# A nanobody interface on glutaredoxin 2

The nanobody covered a surface of glutaredoxin 2 made up of a strand, nearby loops and a helical leucine, where adjacent tyrosine and tryptophan side chains lay among charged residues. Every structure and binding outcome described here was computed rather than measured.

Target sequence: MTRITLISRGGCHLCEVAEQTLDRIAPGDWTRVDVDSSVELQRDYDDRVPVILLDGREHGYWRVEEARLLRDLARQPGEPHL

Starting nanobody: EVQLVESGGGLVQPGGSLTLSCAASGSISSFKQMAWYRQAPGKKRELVAGIYSDGGTFYMDSVKGRFTISRDNAKNSVYLQMNSLRAEDTAVYYCTASLLPDDDDYFSMYWGQGTLVTVSS

This is the structural model for those sequences.
């Protein structure tokens, strides 16, 4: 089960850049979810895609923040920040 | 409490320029990123330009080369310089800001009330 979820939309340039970034820094550890696949995802994320979730919690949007994401990936899920 | 106040909107002729300003009140040491959205009548609100705390910027394709976003951290402000304005730029422009997330919060997104830009001959 992947720790990273990217809420994304086809034809979205920022979304494509985010997907390419995640393929580079976290290969095999992320899953793409189409924001248009449900009304609930659209309600929550439609005007903010791409949205990055780490362990089910929003980590950022528009851009993958590489340094912060890599730092937080080094922690176990639910482990408090230092 | 964070509040965002936009200013600088108005009526301008095609080809003209405007500078929008967005001043934040409250503690802004937590701001991660700021952006401008716009909403034209009958259309969905759309992201126009954004700026991160590290100075990185992005723009929607239709405004690239005409609009410039900038940030003054000492004044807790973001600006949108709009040049070569076109009728299709007519919209209410909204400033947004996001706080830095912590372990149990991802972030909160704050919105201003909007400032109207009308581009008409």
């Amino acid at each position: 089960m992947t720790r990273i979820t990217l809420i994304s939309r086809g034809g979205c340039h920022l979304c494509e850049v985010a997907e390419q970034t995640l393929d580079r820094i976290a290969p095999g550890d992320w899953t793409r979810v189409d924001v248009d696949s449900s009304v609930e995802l659209q309600r929550d994320y439609d005007d903010r895609v791409p949205v990055i979730l780490l362990d089910g919690r929003e980590h950022g949007y528009w851009r993958v923040e590489e340094a912060r994401l890599l730092r937080d990936l080094a922690r176990q899920p639910g482990e408090p920040h230092l | 409490e964070v509040q965002l106040v936009e200013s600088g909107g108005g009526l301008v002729q095609p080809g003209g320029s405007l500078t929008l300003s967005c001043a934040a009140s409250g503690s802004i040491s937590s701001f991660k990123q700021m952006a401008w959205y716009r909403q034209a009548p009958g259309k969905k609100r759309e992201l126009v330009a954004g700026i991160y705390s590290d100075g990185g910027t992005f723009y929607m394709d239709s405004v690239k080369g005409r609009f410039t976003i900038s940030r003054d951290n000492a004044k807790n402000s973001v600006y949108l310089q709009m040049n070569s304005l076109r009728a299709e730029d007519t919209a209410v422009y909204y400033c947004t800001a996001s706080l830095l997330p912590d372990d149990d919060d991802y972030f909160s997104m704050y919105w201003g009330q909007g400032t109207l830009v009308t581009v008409s001959s």

Numbering is sequential along each chain, not by an antibody scheme. Each step mutated the working design, the best binder up to that point.

## CDR3 beside the target strand

Predicted binding strength for the CDR3 variant M109D was higher than for the starting design. The methionine had rested against target R48 and Y61, whereas the aspartate formed a salt bridge with R48. Charge pairing probably accounted for the gain, and the mutation was kept.

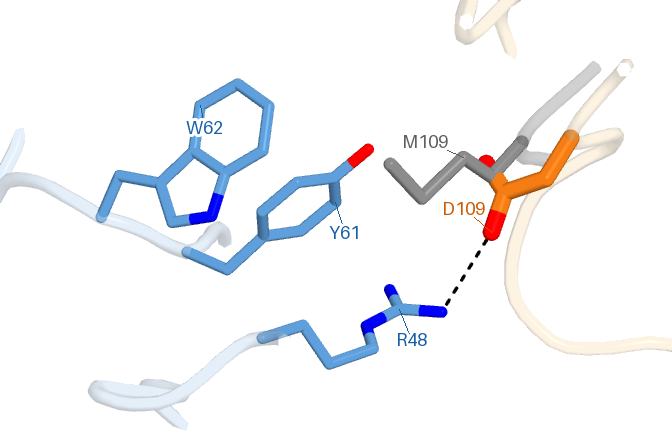
M109D near target R48, Y61 and W62, with the old side chain gray, the new one orange and target residues blue. These views use one predicted model apiece and draw its polar contacts as dashes; some don't hold up in repeat predictions, and the text doesn't count them.

The likely effect of D105G, also in CDR3, was neither stronger nor weaker predicted binding. The aspartate had made no consistent contact, and the glycine only grazed target R57 and E58, so little was exchanged. The working design retained D105.

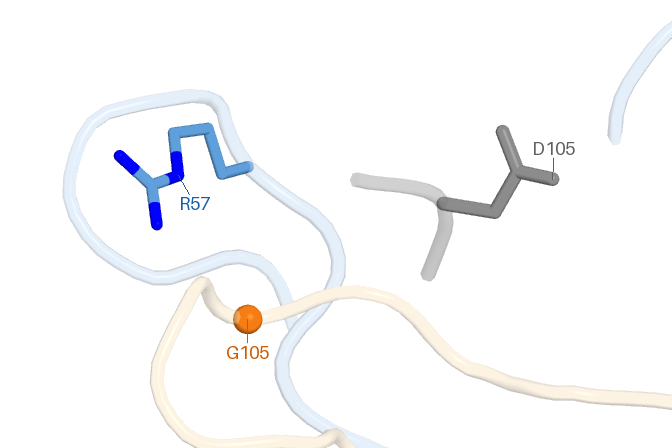
D105G near target R57, with the old binder laid onto the new pose.

S98D, in the same loop, was neutral for modelled binding. Aspartate preserved the serine's hydrogen bond to target Y61 and also lay against that residue, but binder D109 lost its salt bridge to target R48. These changes may have cancelled, and S98 stayed.

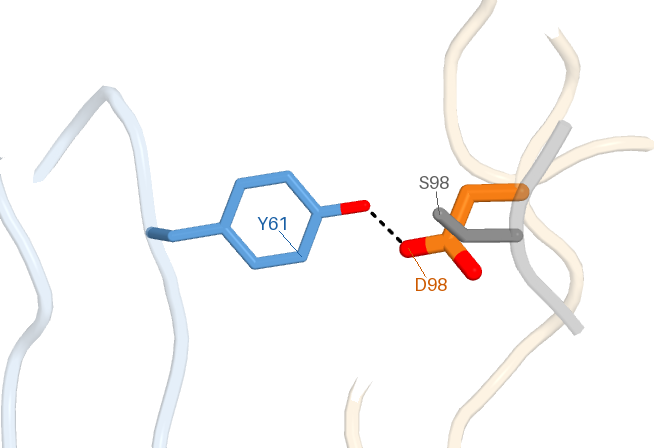
S98D beside target Y61.

## Around target Y61 and W62

With the working design as the baseline, F58W in CDR2 together with Y106F in CDR3 lowered predicted affinity. Binder F58 had contacted target L14 and W62, while binder Y106 only brushed target Y45 and E58. The variant could not be placed reliably, leaving each mutation's share unknown, and neither was kept.

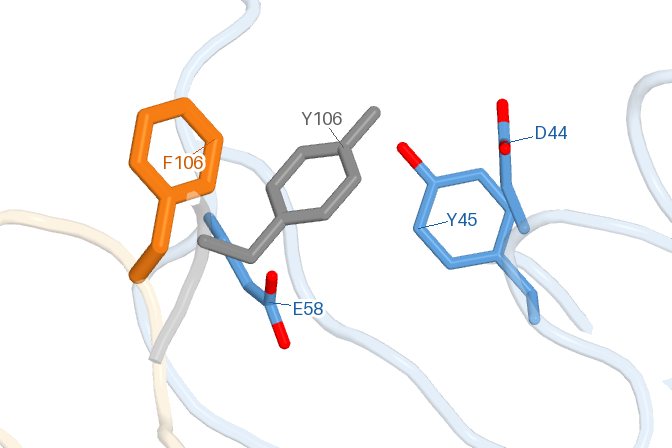
Y106F near target D44, Y45 and E58.

Computed binding strength for the CDR1 variant Q33I was lower than for the working design. Isoleucine still touched target Y61 and W62 but lacked the glutamine's hydrogen bond to Y61. That loss apparently outweighed new contacts from binder Y52 to target E65 and the Y61 backbone, and Q33 was retained.

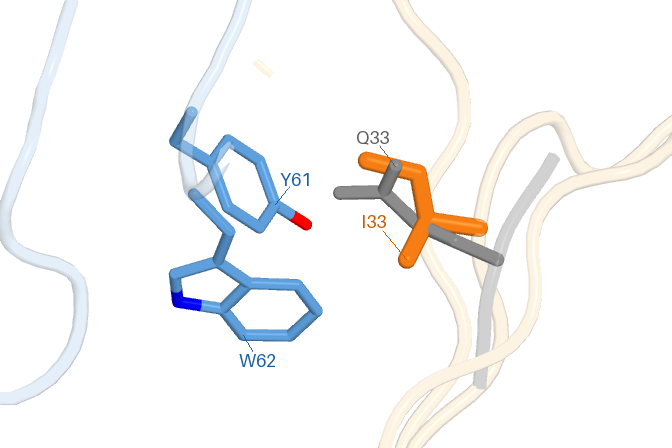
Q33I beside target Y61 and W62.

The expected effect of Y52T, in CDR2, was much weaker binding. The tyrosine had lain against target W62 and R63, a surface that the small threonine probably could not cover. No dependable complex emerged, and the mutation was dropped.

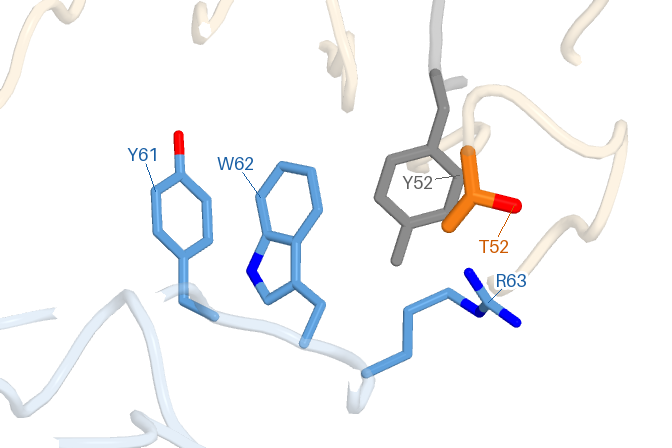
Y52T near target Y61, W62 and R63.

S98W amounted to a loss for predicted binding. Tryptophan contacted target Y61 and W62 but gave up the serine's hydrogen bond. Elsewhere, binder K32 reached target R68 and binder Y52 bonded to the target Y61 backbone, suggesting that the added bulk shifted the interface. Serine was retained.

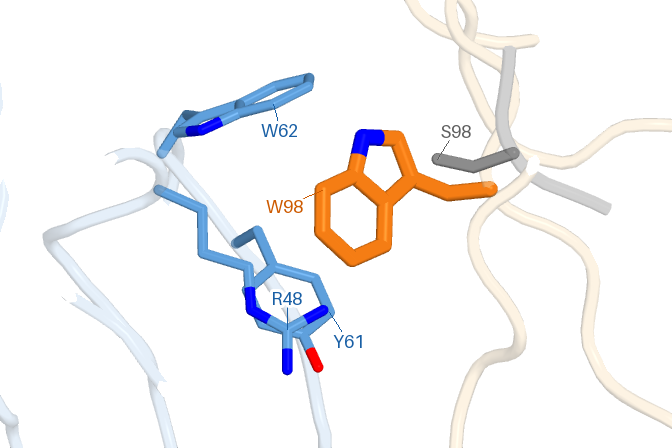
S98W near target R48, Y61 and W62.

Relative to the working design, F107W in CDR3 raised modelled affinity. Phenylalanine had touched target E58 and Y61; tryptophan also covered G60 and hydrogen-bonded to the H59 backbone. A larger ring bearing a hydrogen-bond donor plausibly suited this accessible strand, and W107 was carried forward.

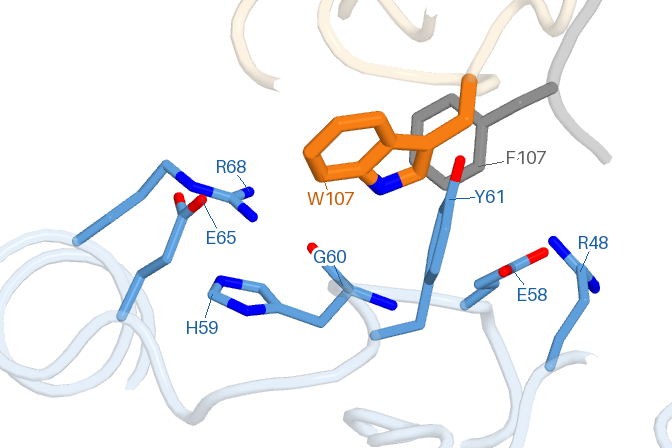
F107W with target E58, H59, G60 and Y61 among the surrounding residues.

Predicted binding strength for the Y52R variant was far below that of the working design. Its position on the target was uncertain, but the mutation removed the ring that had met target W62 and R63 and may have brought like charges together at R63. It was discarded.

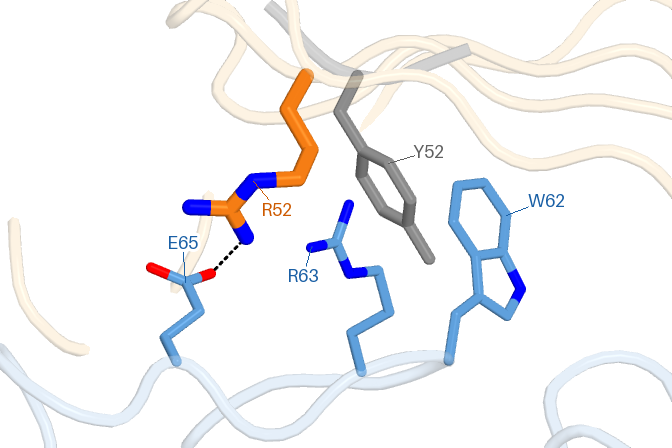
Y52R near target W62, R63 and E65.

The expected effect of combining A35I in CDR1 with S98W was much weaker binding. Binder A35 had sat against target W62, and binder S98 had bonded to target Y61. No reliable arrangement was found, and both mutations were dropped. Crowding was a plausible cause, but A35I was never tested alone.

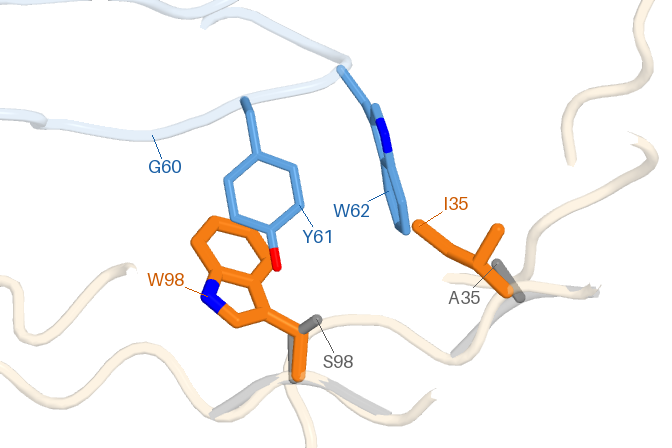
A35I and S98W near target G60, Y61 and W62, with the variant laid onto the earlier design's pose.

## CDR2 beside target L14 and R63

F58Y represented a large loss for computed binding. The phenylalanine had occupied a nonpolar site against target L14 and W62, where an added hydroxyl may have lacked room or a polar partner. The variant gave no trustworthy placement to confirm this, and F58 stayed.

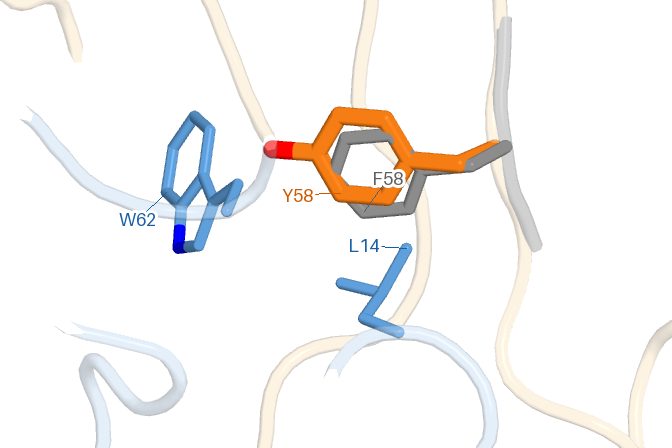
F58Y near target L14 and W62, with the variant laid onto the earlier design's pose.

Compared with the working design, G56E in CDR2 raised predicted affinity. Glycine had made no lasting contact, whereas glutamate formed a salt bridge with target R63. The mutation apparently added a charge pair without sacrificing a contact, and it was kept.

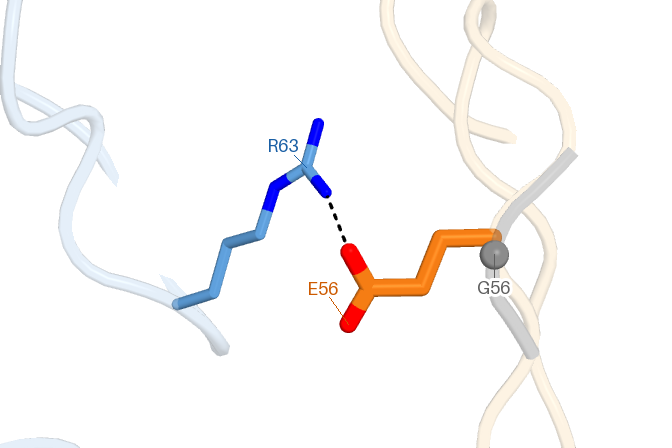
G56E beside target R63.

Modelled binding strength for the Y52Q variant was far lower than for the working design. The ring that had met target W62 and R63 was again absent, and the complex was poorly defined. A flexible, neutral amide seemed no substitute for it, so Y52 was retained.

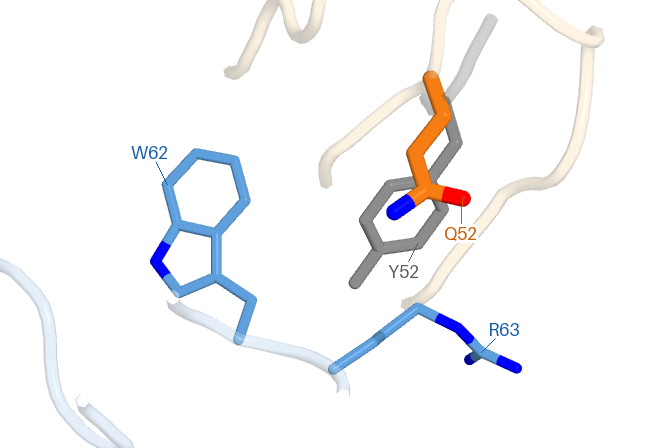
Y52Q near target W62 and R63.

## The aromatic patch and its acidic border

The likely effect of S98L was no real change in predicted binding. Leucine exchanged the hydrogen bond to target Y61 for nonpolar contact, while binder W107 lost its contact with Y61 and its bond to the target H59 backbone. The serine's hydrogen bond thus appeared replaceable, but S98 stayed.

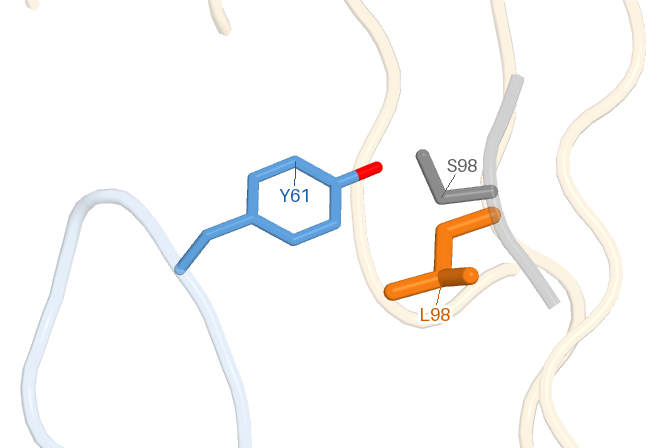
S98L beside target Y61.

Y52F combined with D109R was a gain for predicted binding. Phenylalanine preserved the contacts with target W62 and R63, suggesting that the ring mattered more than the hydroxyl. Binder D109, by then hydrogen-bonded to target Y61, gave way to an arginine that paired with target D47 despite the nearby like charge of target R48. Binder Q33 also gained a hydrogen bond to the target Y61 backbone. Both mutations were carried forward, although neither could be credited alone.

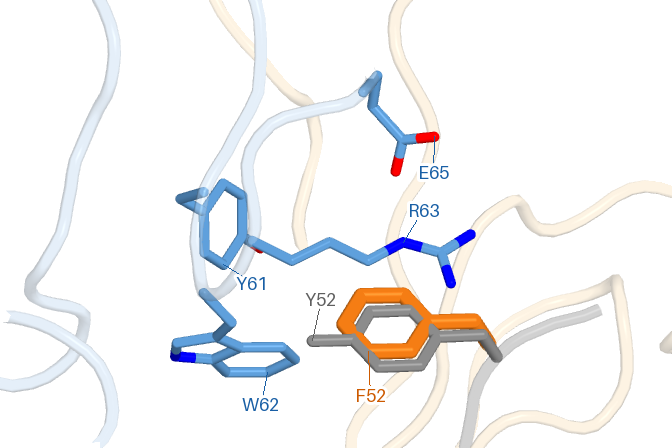
Y52F near target Y61, W62, R63 and E65.

With the working design as the baseline, Y106E left computed affinity about unchanged. The tyrosine had leaned on target E58, whereas glutamate found no stable partner. That contact seemed to contribute little, and the mutation was not adopted.

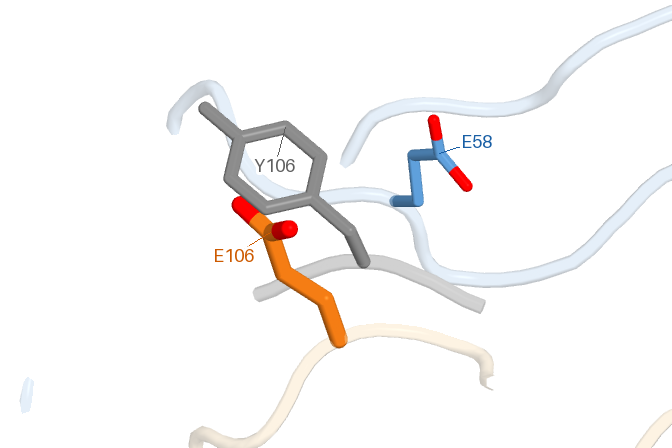
Y106E near target E58.

Predicted binding strength for the Y106S variant was level with the working design. The small serine likewise lost the contact with target E58, supporting a peripheral role for this side chain. Y106 remained.

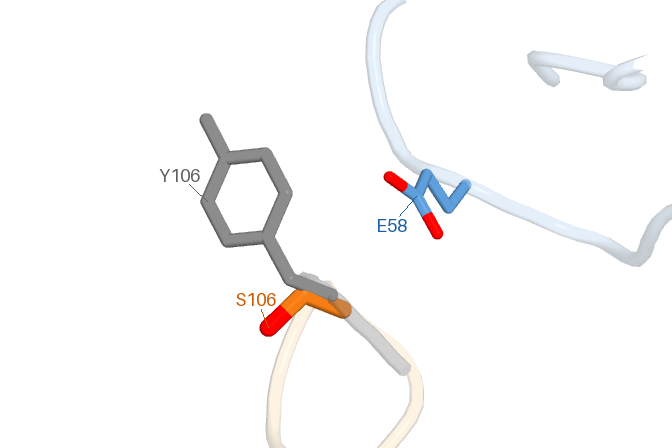
Y106S near target E58.

## The assembled interface

The best design carried Y52F, G56E, F107W and M109R, the last by way of aspartate. Its predicted binding was far better than that of the starting nanobody, and its interface was modelled with confidence.

Final nanobody: EVQLVESGGGLVQPGGSLTLSCAASGSISSFKQMAWYRQAPGKKRELVAGIFSDGETFYMDSVKGRFTISRDNAKNSVYLQMNSLRAEDTAVYYCTASLLPDDDDYWSRYWGQGTLVTVSS

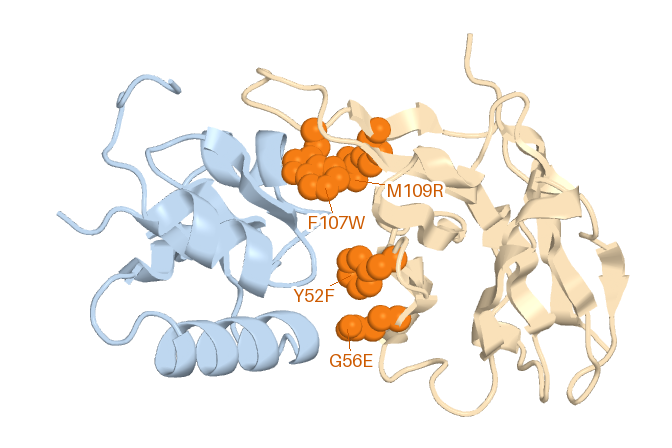
The whole final complex, with the target pale blue, the binder pale orange and side chains that differ from the start as orange spheres.

The predictions favored a binder that surrounded target W62, here with Q33, A35, Y37, L47, F52 and F58. Within that group, they favored phenylalanine or tyrosine at 52, phenylalanine at 58 and a hydrogen-bonding glutamine at 33. Along the target strand from E58 to Y61, they preferred tryptophan at binder position 107.

Around this core, the models favored complementary charges: binder D54 and E56 paired with target R63, binder K44 with target D46, and binder D105, though replaceable when tested, with target R57. Binder position 109 accepted aspartate facing target R48 or, alongside F52, arginine facing target D47. Binder position 106 was permissive, and 98 tolerated serine, aspartate or leucine. The changes to avoid in the binder, according to the predictions, were removing the ring at 52, adding a hydroxyl at 58, placing isoleucine at 33 and introducing tryptophan at 98, with or without a larger residue at 35.